# An antibody Fv against a molybdopterin synthase sulfur carrier subunit

The target is a bacterial molybdopterin synthase sulfur carrier subunit, and the binder is an antibody Fv. Every structure and outcome here comes from prediction, and none has been measured.

Target sequence: MKTIKIRYFAMLREETGKDWEDLKTNASNLVELFDELKGLYHFSLPREALRAAVNNSFCDWQEQLVDGSEVVLVPPVAGG

Starting design: VH: QVQLKESGPDLVQPSQTLSLTCTVSGFSLTDYAVHWVRQPPGKGLEWVGTLWPGGSNEYNSALKSRLSISRDTSKNQVFLKLSSLETEDTAMYYCTRGPPDSPDGGILDYWGQGTSVTVSS VL: DIQMTQTTSSLSASLGDRVTFSCRASQDVRDDVNWYQQKPDGTVKLLIFYSLFRVSGVPSRFSGSGSGTDYSLTIANLEQEDFATYFCQQELSSPITFGSGTKLEIK

Backbone model:
Amino acid sequence: MKTIKIRYFAMLREETGKDWEDLKTNASNLVELFDELKGLYHFSLPREALRAAVNNSFCDWQEQLVDGSEVVLVPPVAGG
Amino acid sequence: QVQLKESGPDLVQPSQTLSLTCTVSGFSLTDYAVHWVRQPPGKGLEWVGTLWPGGSNEYNSALKSRLSISRDTSKNQVFLKLSSLETEDTAMYYCTRGPPDSPDGGILDYWGQGTSVTVSS
Amino acid sequence: DIQMTQTTSSLSASLGDRVTFSCRASQDVRDDVNWYQQKPDGTVKLLIFYSLFRVSGVPSRFSGSGSGTDYSLTIANLEQEDFATYFCQQELSSPITFGSGTKLEIK
Repeated sequence: MKTIKIRYFAMLREETGKDWEDLKTNASNLVELFDELKGLYHFSLPREALRAAVNNSFCDWQEQLVDGSEVVLVPPVAGG
Repeated sequence: QVQLKESGPDLVQPSQTLSLTCTVSGFSLTDYAVHWVRQPPGKGLEWVGTLWPGGSNEYNSALKSRLSISRDTSKNQVFLKLSSLETEDTAMYYCTRGPPDSPDGGILDYWGQGTSVTVSS
Repeated sequence: DIQMTQTTSSLSASLGDRVTFSCRASQDVRDDVNWYQQKPDGTVKLLIFYSLFRVSGVPSRFSGSGSGTDYSLTIANLEQEDFATYFCQQELSSPITFGSGTKLEIK
């Protein structure tokens, strides 16, 4: 069980009703985290349409999550 | 590749109407917003208005009474008309692209080269 | 309307220096801040969006930071091509508004 901070922008901000949240999760990587969030909020975009960042660095979806990670899901915007 | 290019007259007289064209390529006007932004000489950037992918407009309130933004989707063109010109309308005029669905669409990822407009008698 | 303030109108620096541009919003803009570079010939390009993220192709020497009302752009290892004017912009609410810009001049 780890606590991570998730920050939302654009459409994801609307779909969650939040700018950010602290989430307690057993997800080990970003794929598992996204699946958990999609189940909770029913995001309209598939994972393939988004980019993920951990601690301000874009990364692969297999990136491991550690306690205290700051995660951002970035919807389709400038520069792809 | 995404491109925007402004065209129109470089010198116009006060009280006349400015007509500018933004010609776009590499994307569809039904998928992205196009914004007009201007910069008076020696000053910063000022948002003029937006044409949204659905065809609706949003205008800077200071210019709204004199401003019209429209498009011809088949020609990939966005038009700006600014009536009752004043010398204060002298500026570099840019068209720029933004996302379709943001409340204000304000991440302006591609810009035209700009076209210089002087309003002088 | 949300006002974006860049109090410094110009900065002077040498090649290889680190410079930081400051921007303050009149209210919390929730990290919806973008940074633009305007070259002397008038060309404008987006560098940073959502206060933090570089656009593809922007060199890693550019970085953004900040939250709430206070935002910054930093250029490390200043190069000749970085000689330009830098604008912050909020996109939290309409009308979108820009700072007045900070011109970077090379000594």

Binder residues are marked VH or VL, numbered sequentially along each chain. Unmarked residues belong to the target.

In the starting design, CDR-L1 meets a charged patch: VL Arg30, VL Asp31 and VL Asp32 form salt bridges with Asp19, Arg7 and Arg13, respectively. VL Phe49, VL Tyr50 and VL Phe53 cover a hydrophobic surface that includes Phe9, Phe58, Val72, Val74 and Val77. From CDR-H3, VH Ile107 and VH Asp109 rest on Val77 and Ala78 in the target's C-terminal tail.

Each variant is built on the best design so far, the incumbent, and compared with it.

## Light- and heavy-chain loops around the site

VL Asp31 pairs with Arg7 and lies against Phe9, while VL Leu52 grazes Asn56. Does swapping VL Asp31 to Arg and VL Leu52 to Trp help, hurt, or make no difference?

It hurts predicted binding badly, and the starting design stays. No reliable pose emerges. A positive charge facing Arg7 could repel it, and tryptophan could crowd the interface, but the swaps cannot be judged separately.

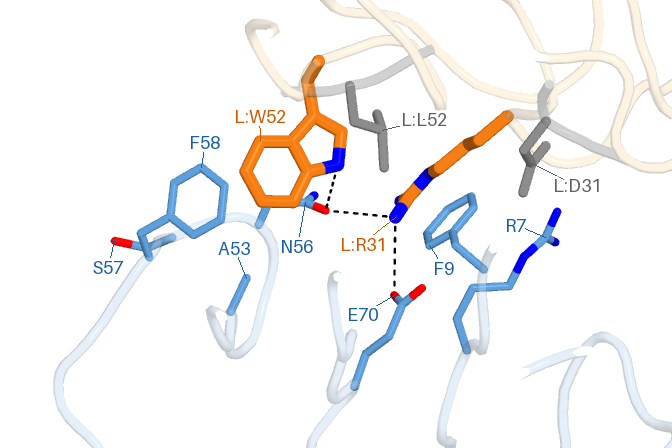
VL Asp31 to Arg and VL Leu52 to Trp near Arg7, Phe9 and Asn56, with old side chains gray, new ones orange and target residues blue. The close-ups each come from a single predicted structure, whose polar contacts are dashed; the text goes by what most predictions agree on, which may be fewer bonds.

VH Pro103, in CDR-H3, only brushes Glu14. With VH Pro103 to Arg, does binding drop?

No, predicted binding climbs, and this variant becomes the incumbent. The arginine lies against Glu14 and forms a salt bridge with it, probably benefiting from a reach and charge that proline lacks.

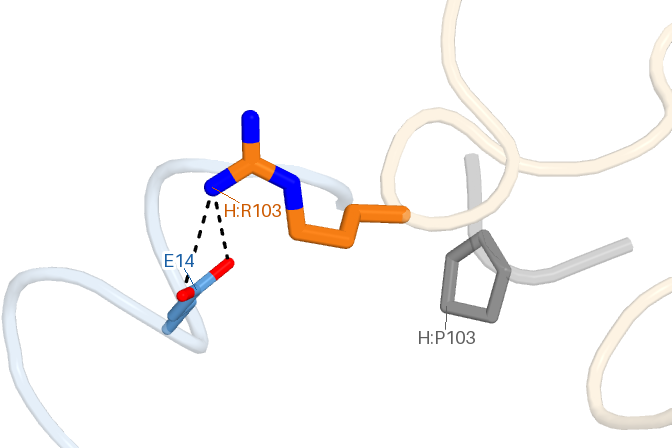
VH Pro103 to Arg beside Glu14.

VH Asp104 sits against Ala10 and Val77, and VL Asp31 still meets Arg7 and Phe9. Should a variant with VH Asp104 to Tyr and VL Asp31 to Gln get priority?

Yes, modelled binding rises, and both swaps are carried forward. The tyrosine packs against Met11, Leu45 and Pro76, nonpolar neighbours likely to suit a ring better than a carboxylate. The glutamine hydrogen-bonds to Arg7 and still touches Phe9. Meanwhile, VH Arg103 stops packing on Glu14 and VL Leu52 leaves Asn56. Neither swap can claim the gain alone.

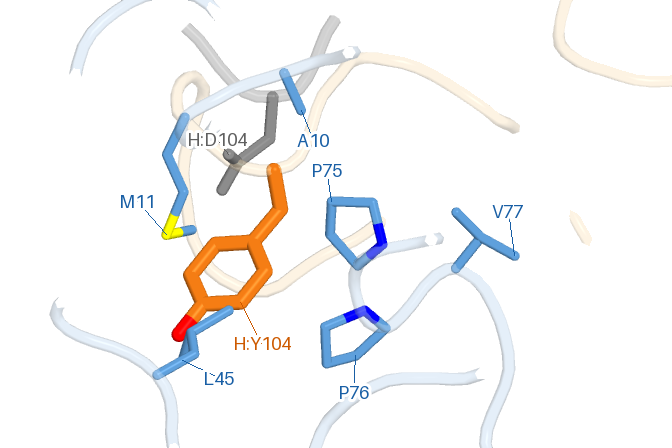
VH Asp104 to Tyr among Ala10, Met11, Leu45, Pro76 and Val77.

VH Tyr104 now rests on Met11, Leu45 and Pro76. Does binding get better or worse with VH Tyr104 to Ser?

Worse, the prediction says, so the tyrosine stays. Serine just skims Ala10 and Val77, and seems too small to cover the surface the ring reaches.

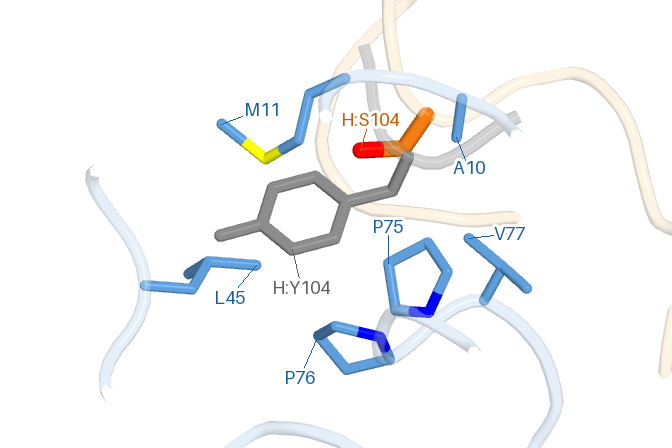
VH Tyr104 to Ser, with Ala10, Met11, Leu45, Pro76 and Val77.

In CDR-H1, VH Tyr32 lightly touches Ala78 and Gly79. How does VH Tyr32 to Pro rate: helpful, harmful or neutral?

It is predicted to be very harmful and is dropped. Proline makes no lasting target contact, and CDR-H3 rearranges its contacts. VH Arg103 loses a backbone hydrogen bond with Met11 and VH Tyr104 leaves Pro76, while VH Pro99 and VH Tyr110 settle on the tail. The original tyrosine may help shape the neighbouring loop.

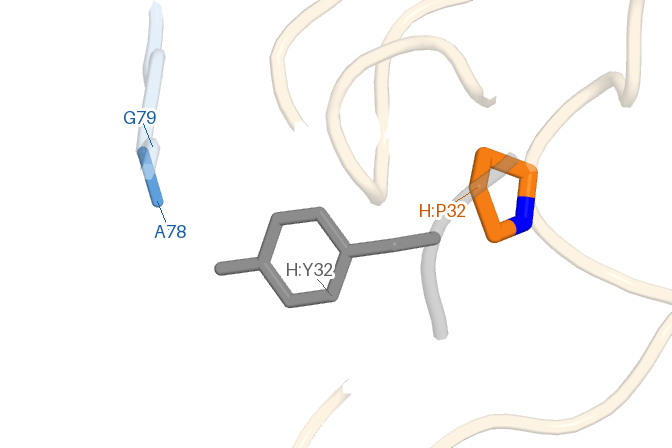
VH Tyr32 to Pro near Ala78 and Gly79.

## CDR-L1 and CDR-L2

VL Arg30 bridges to Asp19. It also packs against Arg13 and makes a backbone hydrogen bond with it, bringing like charges close. Does binding fall with VL Arg30 to Lys?

No, computed binding rises, giving a new incumbent. Lysine keeps the salt bridge, hydrogen bond and packing, and also lies against Asp19. VL Leu52 regains Asn56. Although lysine is positive too, its charge no longer sits close to Arg13, which may ease repulsion.

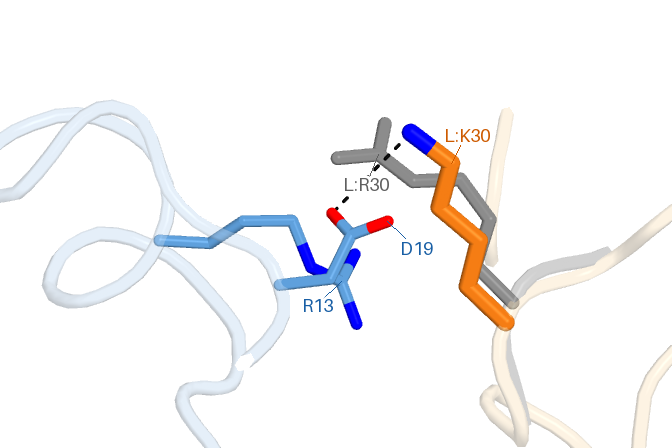
VL Arg30 to Lys with Arg13 and Asp19.

VL Phe53, in CDR-L2, contacts Ala53, Asn56, Phe58 and Val72. Is VL Phe53 to Leu worth prioritizing?

Yes, binding is expected to improve, and the leucine is kept. It touches Asn56 and Phe58 but gives up Ala53 and Val72, while VL Tyr50 gains contact with Val74. Perhaps the smaller side chain lets the loop seat more closely.

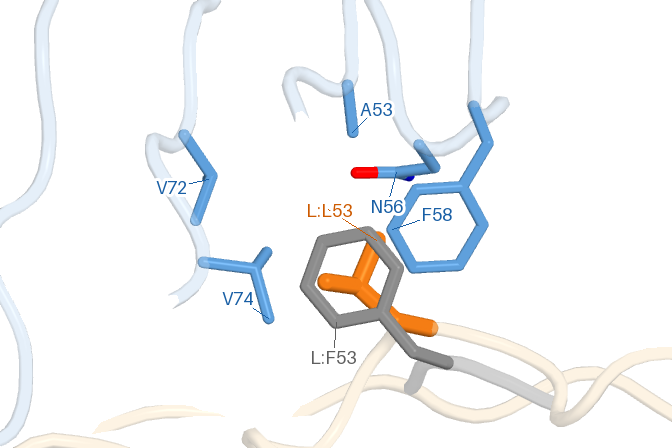
VL Phe53 to Leu near Ala53, Asn56, Phe58, Val72 and Val74.

VL Ser56 hydrogen-bonds to the backbone of Gly80, the target's last residue. Would binding be better or worse with VL Ser56 to Arg?

Most likely worse, going by the prediction, so serine remains. Arginine keeps the hydrogen bond, and VL Tyr50 picks up Pro75. However, the new positive charge lies near Arg51, and repulsion is a plausible cause of the loss.

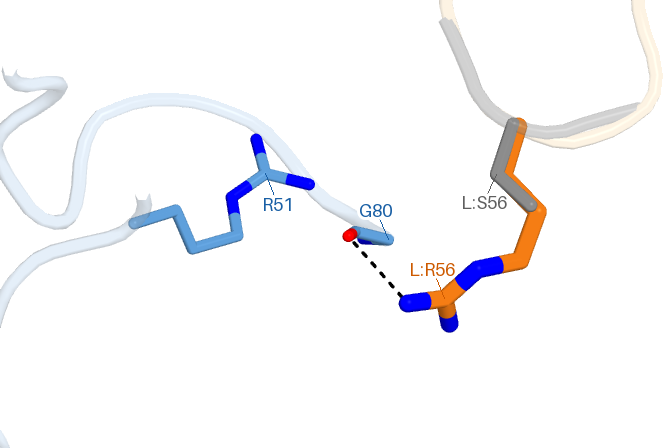
VL Ser56 to Arg near Arg51 and Gly80.

## CDR-H3 and the light chain together

VH Tyr110 grazes Gly79 and Gly80, while VL Gln31 hydrogen-bonds to Arg7 and packs against it and Phe9. Does combining VH Tyr110 to Glu with VL Gln31 to Ile help, hurt, or change nothing?

It hurts sharply in the model, and neither swap is kept. Isoleucine preserves the packing but cannot hydrogen-bond to Arg7. Glutamate finds no stable partner and might be unwelcome near the target's terminal carboxylate. Either swap, or both, could be responsible.

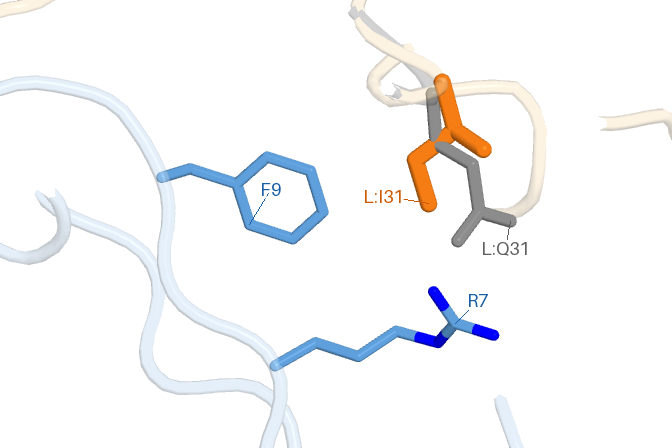
VL Gln31 to Ile against Arg7 and Phe9.

VH Pro99 rests on Val77, and VL Tyr50 on Phe9 and Val74. With VH Pro99 to Phe and VL Tyr50 to Val, does binding drop?

Yes, predicted binding drops steeply, and the incumbent stands. The complex has no dependable pose, so there are no new contacts to interpret. Valine may leave a gap on the hydrophobic surface, and phenylalanine may distort CDR-H3.

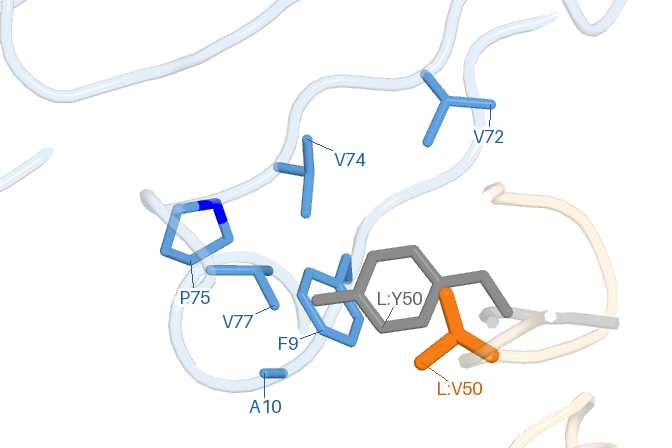
VL Tyr50 to Val near Phe9, Val74 and Val77.

## CDR-H3 from Met11 to the tail

In the incumbent, VH Tyr104 packs against Met11 and Pro76. Does VH Tyr104 to Val deserve priority?

No, modelled binding falls, and the swap is set aside. Valine touches Met11 but misses Pro76. VH Arg103 also loses its packing on Met11, and VL Tyr50 loses Val74. Hydrophobicity alone seems insufficient without the ring's reach.

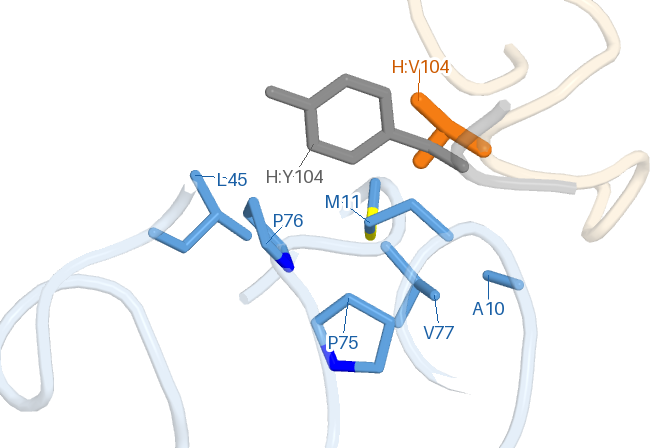
VH Tyr104 to Val, with Met11, Pro76 and Val77.

The next variant also replaces the ring that sits on Met11 and Pro76. Which way does binding move with VH Tyr104 to Arg?

It is computed to weaken, so tyrosine keeps its place. Arginine touches Ala10 and forms a salt bridge with Glu14, and VH Pro100 reaches Pro76. But VH Arg103 loses its packing and backbone bond with Met11, and VL Tyr50 leaves Val74. The new charge pair apparently cannot make up for those losses.

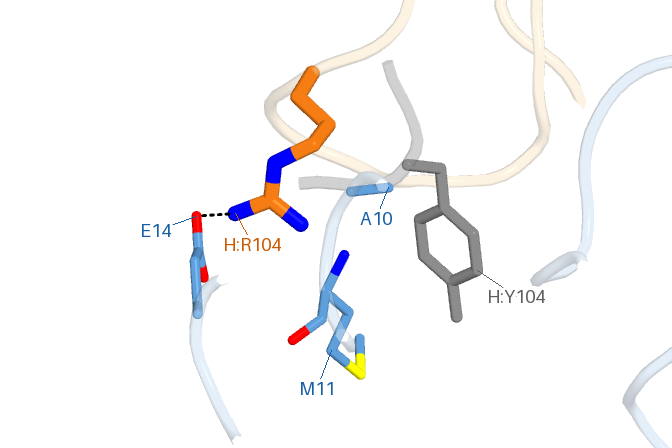
VH Tyr104 to Arg near Ala10, Met11 and Glu14, with the old binder laid onto the new pose.

VH Pro99 lies on Val77, while VH Asp109 touches Ala78 and hydrogen-bonds to the Gly79 backbone. Is VH Pro99 to Leu with VH Asp109 to Pro helpful, harmful or neutral?

The pair is predicted to do great harm and is discarded. Both positions keep their packing, but the bond to Gly79 disappears. VH Arg103 lets go of Met11, VH Tyr104 trades Pro76 for Ala10 and a hydrogen bond to Glu14, and VH Tyr110 meets Ala78. Removing one proline and adding another probably reshapes the loop, though each swap's share is unknown.

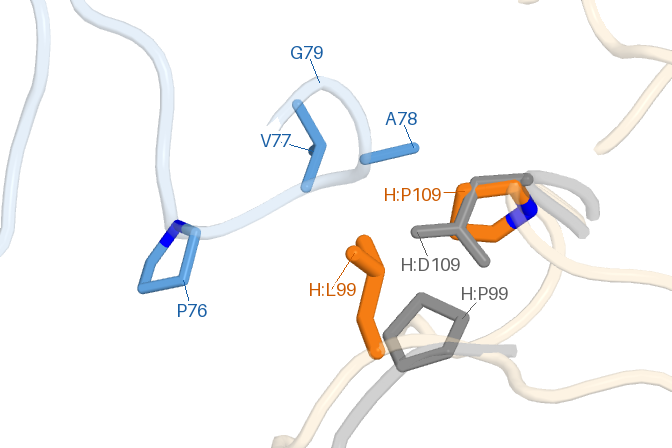
VH Pro99 to Leu and VH Asp109 to Pro along Pro76, Val77, Ala78 and Gly79.

VH Tyr110 still makes only glancing contact with Gly79 and Gly80. Does VH Tyr110 to Phe lower binding?

No, predicted binding holds about steady, and the incumbent is retained. Phenylalanine has no persistent target contact, suggesting that the hydroxyl adds little.

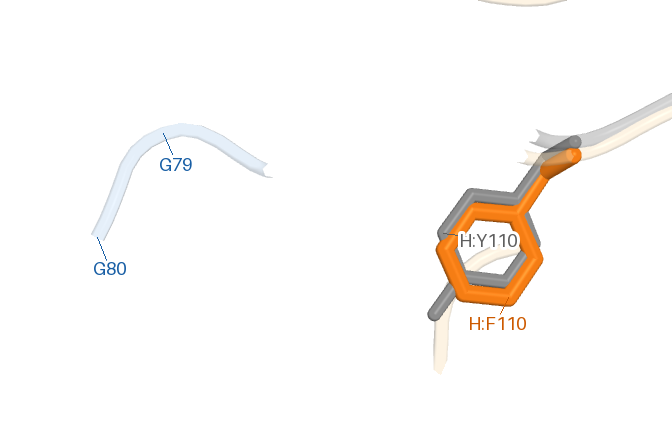
VH Tyr110 to Phe beside Gly79 and Gly80.

At that same light contact with Gly79 and Gly80, should VH Tyr110 to Arg be prioritized?

There is no particular reason to: expected binding is roughly unchanged, so tyrosine stays. Arginine also fails to engage the target, although VL Tyr50 gains Pro75. The ring seems dispensable, but this does not settle whether glutamate was harmful in the earlier pair.

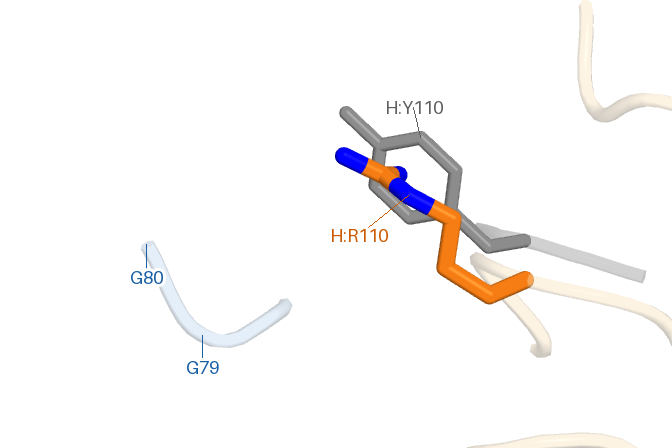
VH Tyr110 to Arg beside Gly79 and Gly80.

## What the target wants

The best design carries VH Pro103 to Arg, VH Asp104 to Tyr, VL Arg30 to Lys, VL Asp31 to Gln and VL Phe53 to Leu. It is predicted to bind far better than the starting design, with a confidently modelled interface.

Final design: VH: QVQLKESGPDLVQPSQTLSLTCTVSGFSLTDYAVHWVRQPPGKGLEWVGTLWPGGSNEYNSALKSRLSISRDTSKNQVFLKLSSLETEDTAMYYCTRGPPDSRYGGILDYWGQGTSVTVSS VL: DIQMTQTTSSLSASLGDRVTFSCRASQDVKQDVNWYQQKPDGTVKLLIFYSLLRVSGVPSRFSGSGSGTDYSLTIANLEQEDFATYFCQQELSSPITFGSGTKLEIK

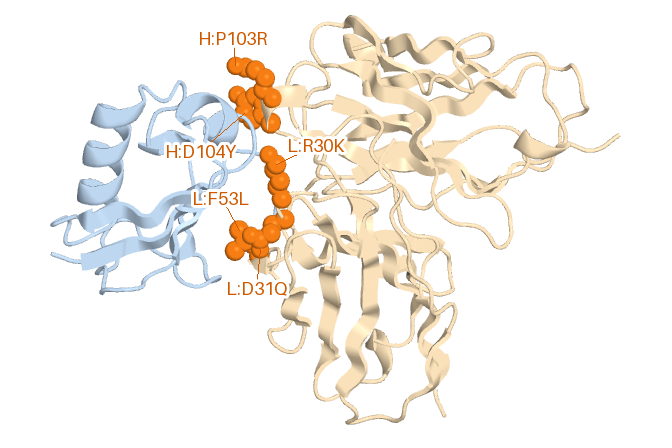
The whole final complex, with the target pale blue, the binder pale orange and side chains that differ from the start as orange spheres.

In CDR-H3, the predictions favor tyrosine at VH 104, spanning Met11 and Pro76, over serine, valine or arginine. They favor arginine at VH 103, which ends up holding Met11 through packing and a backbone hydrogen bond rather than pairing with Glu14. VH Pro99, VH Ile107 and VH Asp109 hold the tail, with VL Ser56 at its tip. VH 110 tolerates phenylalanine or arginine.

In the light chain, the favored arrangement has VL Lys30 facing Asp19, VL Asp32 facing Arg13, and a hydrogen-bonding partner for Arg7, such as VL Gln31. The hydrophobic surface takes the rings of VL Phe49 and VL Tyr50, with the smaller VL Leu53 on Phe58.

The predictions argue against positive charge near Arg51 and against proline at VH 32. On evidence from paired swaps only, they also suggest caution with arginine opposite Arg7, added bulk at VL 52, shrinking VL Tyr50, and removing or adding prolines near the base of CDR-H3.